The target was acylphosphatase from Chlorobium.

Target sequence: MTRRVHLIVSGRVQSVGFRMFIDRAARELQLSGWVKNLTGGNVEVNAQGAAPMIDELIKRAETGPSKSQVTGISIRELEPDSSLSGFSVIF

Starting minibinder sequence: MSFKEIKKEMKKFFKELKKIVIKKGDFDLADEVEDFLNDFLDSEEDFEDYKRYFYDFIKVILKKYKPDVEDVVKRFLEKTGLSEFKKLLR

This is the structural model for those sequences.
């Protein structure tokens, strides 16, 4: 079953390699979508793929890279979008 | 050039870029320049994996401020030998 999620990750999550950590995880999990930094310090993730792989991405996002400190993740379910392909970091 | 030397040149390069972007009054992009550099310095990936992120980010900066930053980008690419990125300048 395909899931699409929108995540807002809060904490010390910018300037600690978080976007690259998510991009690497998403590629390993064969997910589509993107990750970007938001003004104000949060990280936004849009990810789509197999339901177990989405669960795993969320689990990895809660941990983050070693220099990060995640204090919260807001999760919103979205309808799948067949036009999404690949995963990228947005600047 | 070694990975360590490239990191040193990247720090100089992004400091120059940040100054130019601040002079243009684009403080959001100046923050993004700092975030990109810090993401690179804290990344567990080697420079070969990082090159894709670098290419995409410099493309954004050049699209916005090419006349102001083109020479800094040229000097960086010449000094580091990153010839595969020279097409960013065309």

All the structures and binding effects here came from computation, not from measurement.

The first trial, E45F, was computed against the starting design and came out positive for binding. In a binder loop, E45 had formed a salt bridge with the target's R24. Phenylalanine gave that up and settled against the target's M20. Methionine is a good partner for an aromatic ring, and nonpolar contact in this area was probably worth more than an ion pair competing with water. This design became the baseline.

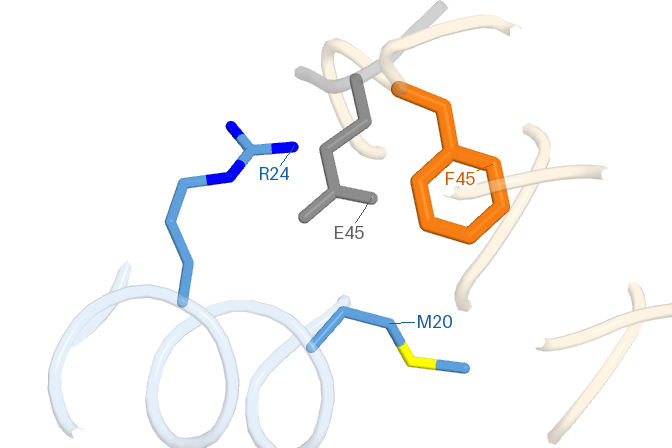
The E45F substitution beside the target's M20 and R24, with the old side chain in gray, the new one in orange and target residues in blue. The close-ups each come from a single predicted structure, whose polar contacts are dashed; the text follows the consensus of the predictions, so the two can differ.

Carrying D42N as well, the binder was predicted to be stronger than the baseline. D42, in its second helix, had been salt-bridged to the target's K67. Asparagine stayed against that lysine, now through a hydrogen bond, and also touched the target's V16 and hydrogen-bonded to the backbone of S15. One plausible reading is that a neutral side chain cost less to strip of water beside this target loop. The baseline moved to E45F/D42N.

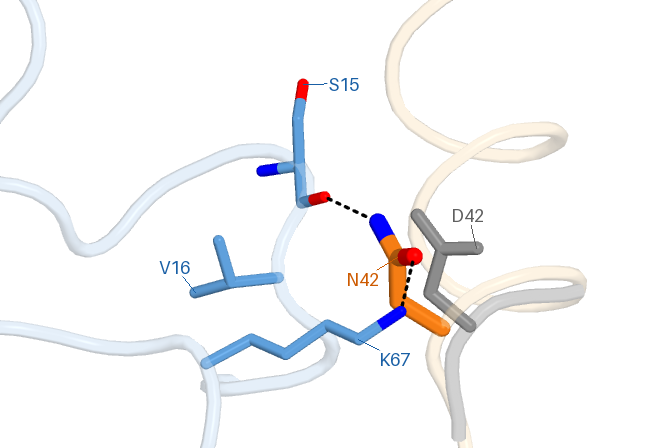
D42N with the target's S15, V16 and K67.

What Y53V did, basically, was reduce predicted binding. Y53, in the binder's third helix, had rested against the target's M20, D23 and V89 and hydrogen-bonded to D23. Valine kept M20 and V89 and picked up the target's F91, while the binder's Y50 came into contact with M20. All contact between position 53 and D23 was gone, though, which suggested that a short nonpolar side chain could not replace tyrosine's reach and hydroxyl. The baseline stayed put.

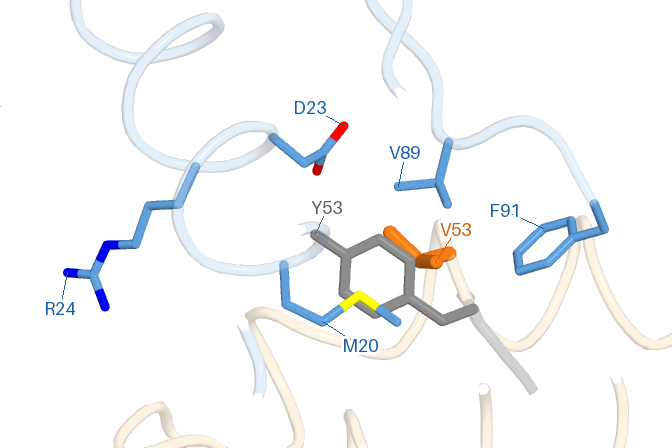
Y53V among the target's M20, D23, R24, V89 and F91.

Computed against the baseline, F57L was negative for binding and was dropped. Both side chains at this third-helix position lay against the target's F91, so the contacts alone did not explain the loss. Possibly leucine matched that ring less well than another flat aromatic ring did.

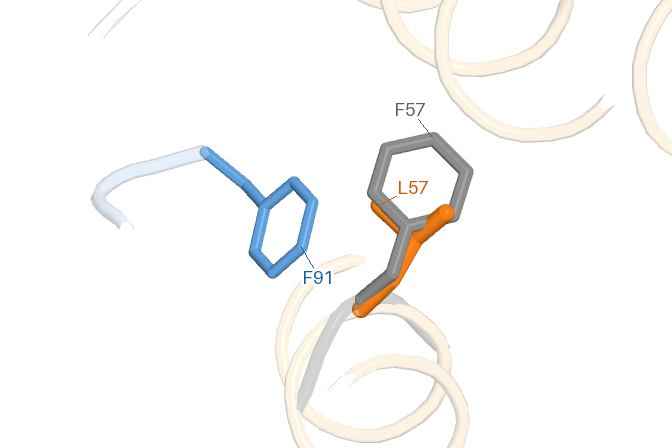
F57L next to the target's F91.

With F57R, the binder was predicted to be far weaker than the baseline. Arginine still reached the target's F91, as phenylalanine had. It can sit favorably on an aromatic ring, but here it gained no salt bridge or hydrogen bond to the target, and placing a charge in a nonpolar contact was the likely cost. F57 stayed.

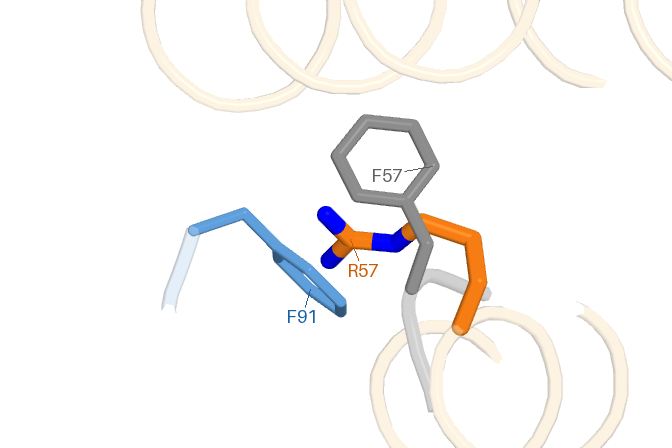
F57R next to the target's F91.

In the next trial, D46E left predicted binding as it was. Neither aspartate nor glutamate at this binder loop position made lasting contact with the target. The substitution kept the charge and only lengthened the side chain, so there was presumably little for the target to sense. It was not kept.

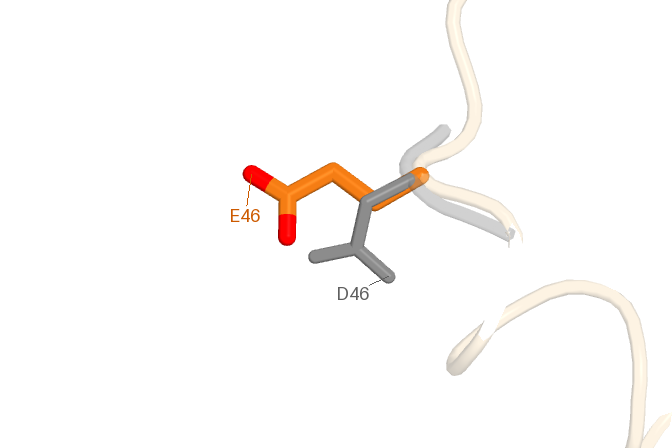
D46E, with no target residue near enough to be drawn.

Set against the baseline, N42A computed as flat for binding. Alanine lost the hydrogen bonds to the target's S15 backbone and K67 and touched only V16, while the binder's Y50 gained contact with the target's M20. Since alanine did about as well as asparagine, the earlier gain from D42N probably owed more to removing the aspartate than to adding hydrogen bonds. The baseline kept N42.

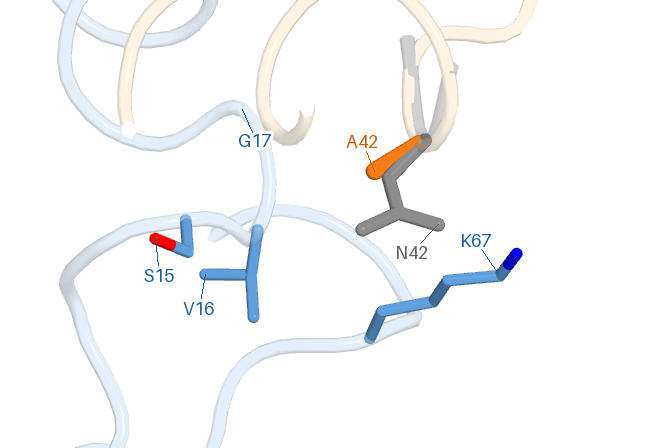
N42A with the target's S15, V16, G17 and K67.

Carrying D39N, the binder was expected to be weaker than the baseline. From the second helix, D39 had hydrogen-bonded to the backbone of the target's V16 and G17, touched G17 and M20, and formed a salt bridge with R19. Asparagine kept the backbone bonds and added one to S15, but the salt bridge disappeared, as did the contact between the binder's N42 and the target's V16. Unlike position 42, this site seemed to need its charge, as one might expect for a spot lined by backbone amides and an arginine. D39 was retained.

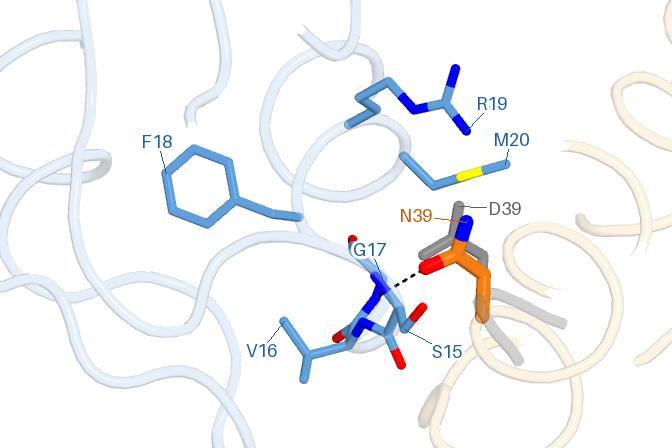
D39N beside the target's stretch from S15 to M20.

The effect of D39R was a large drop in predicted binding. The variant could not be placed on the target with any certainty, so its contacts could not be read. Most likely a long, positive side chain both crowded the spot that aspartate had filled at the target's V16 and G17 and repelled R19. It was discarded.

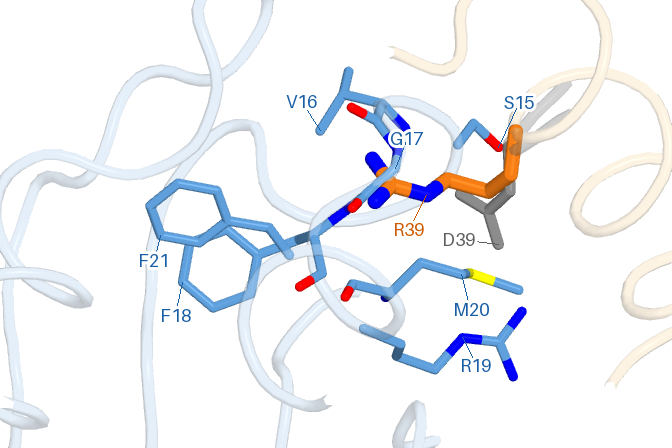
D39R, laid onto the earlier design's pose, with the target's residues S15 through F21.

For F57Y, the computed comparison with the baseline was negative. Tyrosine met the target's F91 just as phenylalanine had, and the contacts gave no clear reason for the result. The added hydroxyl formed no hydrogen bond with the target and may have been unwelcome in a snug, nonpolar site. Being aromatic was apparently not enough, and F57 remained.

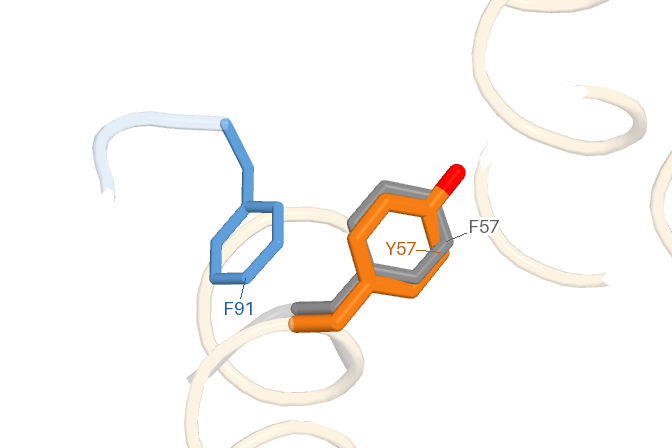
F57Y next to the target's F91.

With F36L, the binder was predicted to be about as strong as the baseline. F36, in the second helix, had touched both M20 and F91 of the target. Leucine held on to F91 only, and the binder's Y50 came against M20, perhaps making up the difference. This position tolerated a swap that position 57 had not, but the substitution was not adopted.

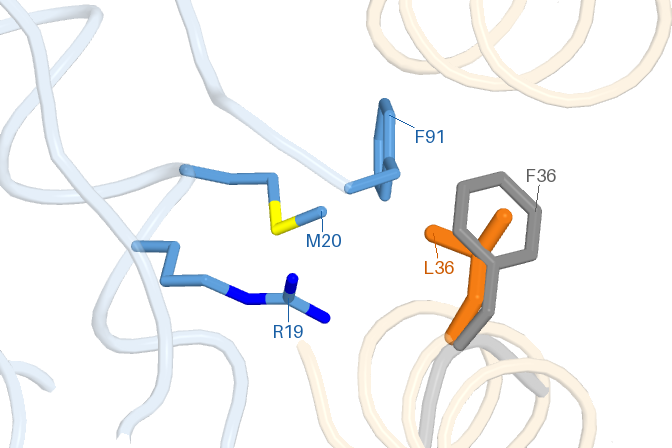
F36L with the target's R19, M20 and F91.

What F45Y did was leave predicted binding about where it stood. In the baseline, F45 lay against the target's M20 and R24. Tyrosine stayed against R24 and hydrogen-bonded to it but left M20, which the binder's Y50 touched instead. Either ring seemed to serve, so direct contact with M20 was probably not the whole reason for the gain from E45F. The baseline kept F45.

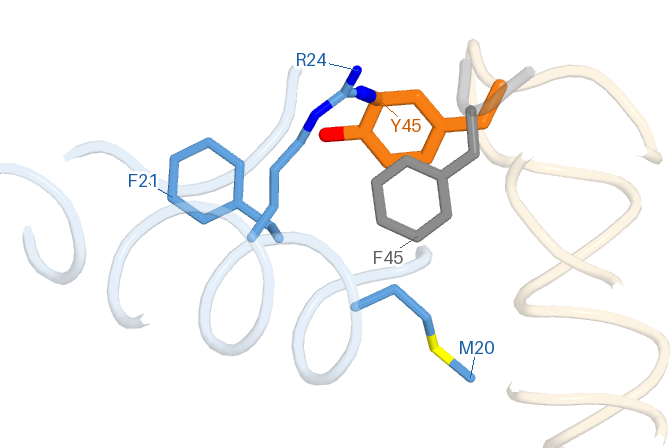
F45Y with the target's M20, F21 and R24.

Computed against the baseline, E32L was unfavorable for binding. The glutamate, in the binder's second helix, had formed a salt bridge with the target's R19. Leucine could not do that and only grazed the target's F91. A new contact between the binder's D39 and the target's S15 did not make up for it. Together with D39N, this suggested that R19 was best met with acidic partners, and E32 stayed.

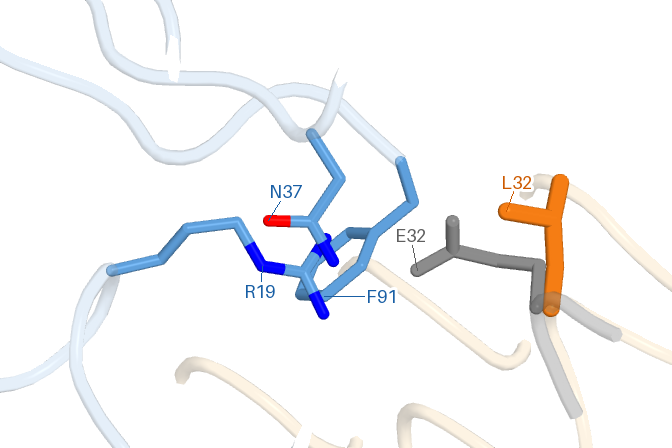
E32L with the target's R19, N37 and F91.

Carrying Y53F, the binder was predicted to bind more weakly than the baseline. Phenylalanine kept tyrosine's contacts with the target's M20, D23 and V89 and lost only the hydrogen bond to D23. That made a fairly clean test of the hydroxyl, and it implied that the bond mattered, consistent with the valine result. Y53 was kept.

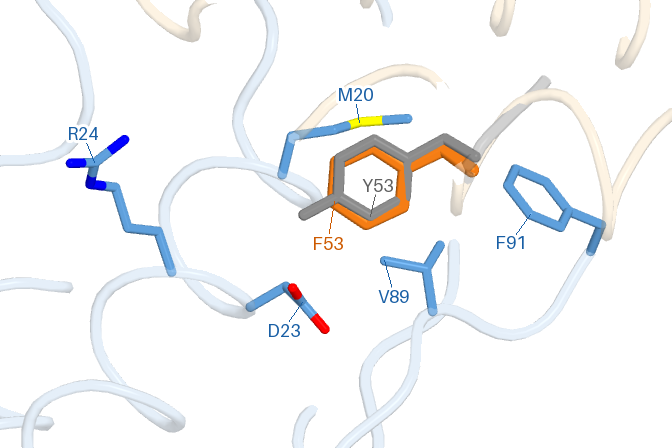
Y53F among the target's M20, D23, R24, V89 and F91.

What D31Y did, basically, was boost predicted binding. D31, in the second helix, had made no consistent contact with the target. The longer tyrosine reached the target's Q14 and hydrogen-bonded to it, extending the interface without giving up an existing contact. That bond was the likely source of the gain, though removing a negative charge may also have helped. The baseline became E45F/D42N/D31Y.

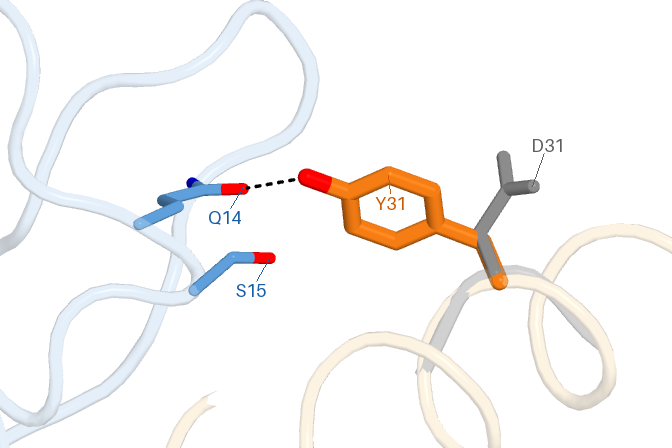
D31Y with the target's Q14 and S15.

Computed again on this new baseline, Y53V was strongly negative for binding. As before, valine touched the target's M20, V89 and F91 and lost D23. This time the neighbors shifted too: the binder's F45 traded the target's M20 for F21, and the target's F91 lost the binder's D56 while gaining E32. That wider rearrangement might explain the larger penalty, and it hinted that Y53 helped seat the residues around it. The tyrosine stayed.

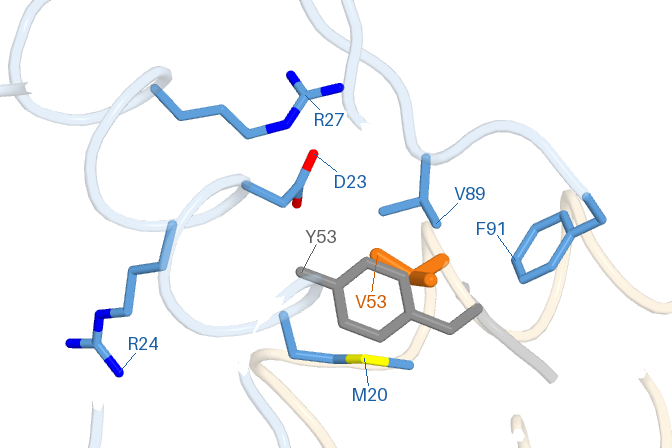
Y53V with the target's M20, D23, R24, R27, V89 and F91.

With F57L on the same baseline, the binder was expected to be weaker. Leucine again took over phenylalanine's contact with the target's F91, and the binder's E32 also came against that ring. The contacts still did not account for the loss, but the repeat supported a preference for phenylalanine's shape. It was dropped.

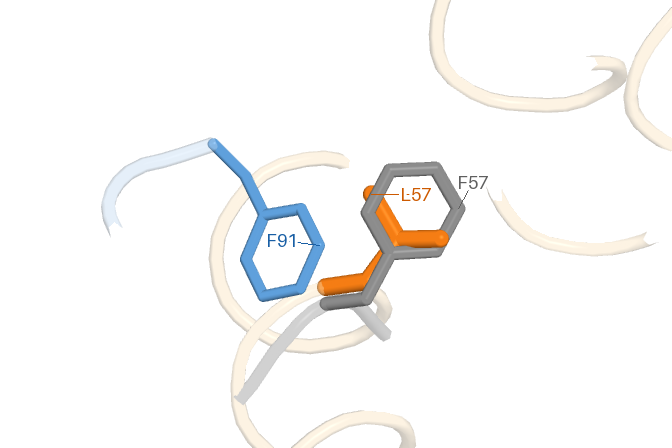
F57L beside the target's F91.

The effect of E44K was to leave predicted binding essentially unchanged. In the binder's loop, E44 had hydrogen-bonded to the target's S66, whereas lysine only brushed that serine. Losing the bond and reversing the charge cost nothing noticeable, so this was probably a peripheral, water-exposed contact. The baseline kept E44.

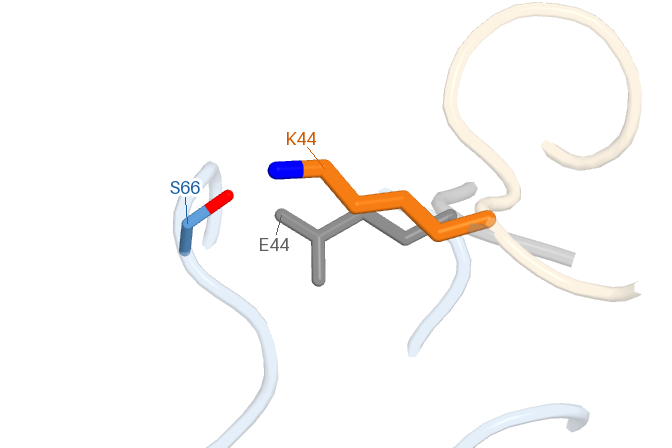
E44K next to the target's S66.

Compared with the baseline, D49Q computed as flat for binding. Both aspartate and glutamine at this third-helix position made only glancing contact with the target's R24. The aspartate had not formed a salt bridge there, which probably explained why its charge was dispensable. The substitution was not carried forward.

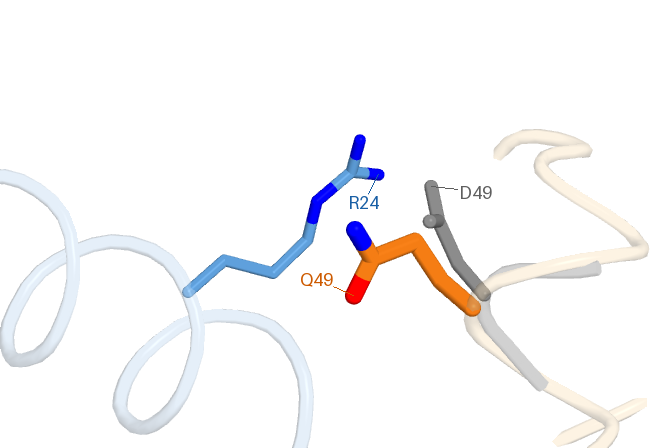
D49Q next to the target's R24.

The best design overall was therefore D31Y/D42N/E45F. It was predicted to bind far better than the starting design, and its interface was modelled with confidence.

Final sequence: MSFKEIKKEMKKFFKELKKIVIKKGDFDLAYEVEDFLNDFLNSEFDFEDYKRYFYDFIKVILKKYKPDVEDVVKRFLEKTGLSEFKKLLR

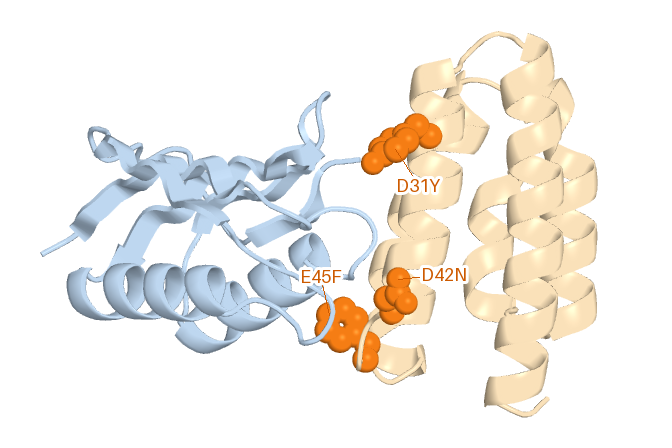
The whole final complex, with the target in pale blue, the binder in pale orange and the side chains that differ from the start as orange spheres.

Taken together, the predictions favored a binder that met the target's R19 and its S15 to G17 loop with acidic side chains. That meant aspartate at binder position 39, where both the backbone hydrogen bonds and the salt bridge could form, and glutamate at 32. The binder's D35 also bonded to the target's S15, R19 and N37 in the final model, although it was never varied. Removing the charge at 32 or 39 was unfavorable, and arginine at 39 was especially so.

Around the target's M20, V89 and F91, the predictions favored particular aromatic residues. Binder position 53 needed tyrosine, with its hydroxyl reaching the target's D23, and position 57 needed phenylalanine against F91. Smaller side chains were worth avoiding at both, as was added polarity or charge at 57. Position 36 was more forgiving and accepted leucine.

The predicted gains all came from replacing acidic binder residues around this core: phenylalanine or tyrosine at 45 near the target's R24, a small neutral residue at 42 near V16 and K67, and tyrosine at 31 reaching Q14. The substitutions tried at 44, 46 and 49 made little difference. A salt bridge was thus no guarantee of value on this target, since the predictions favored keeping those to R19 while giving up those to R24 and K67.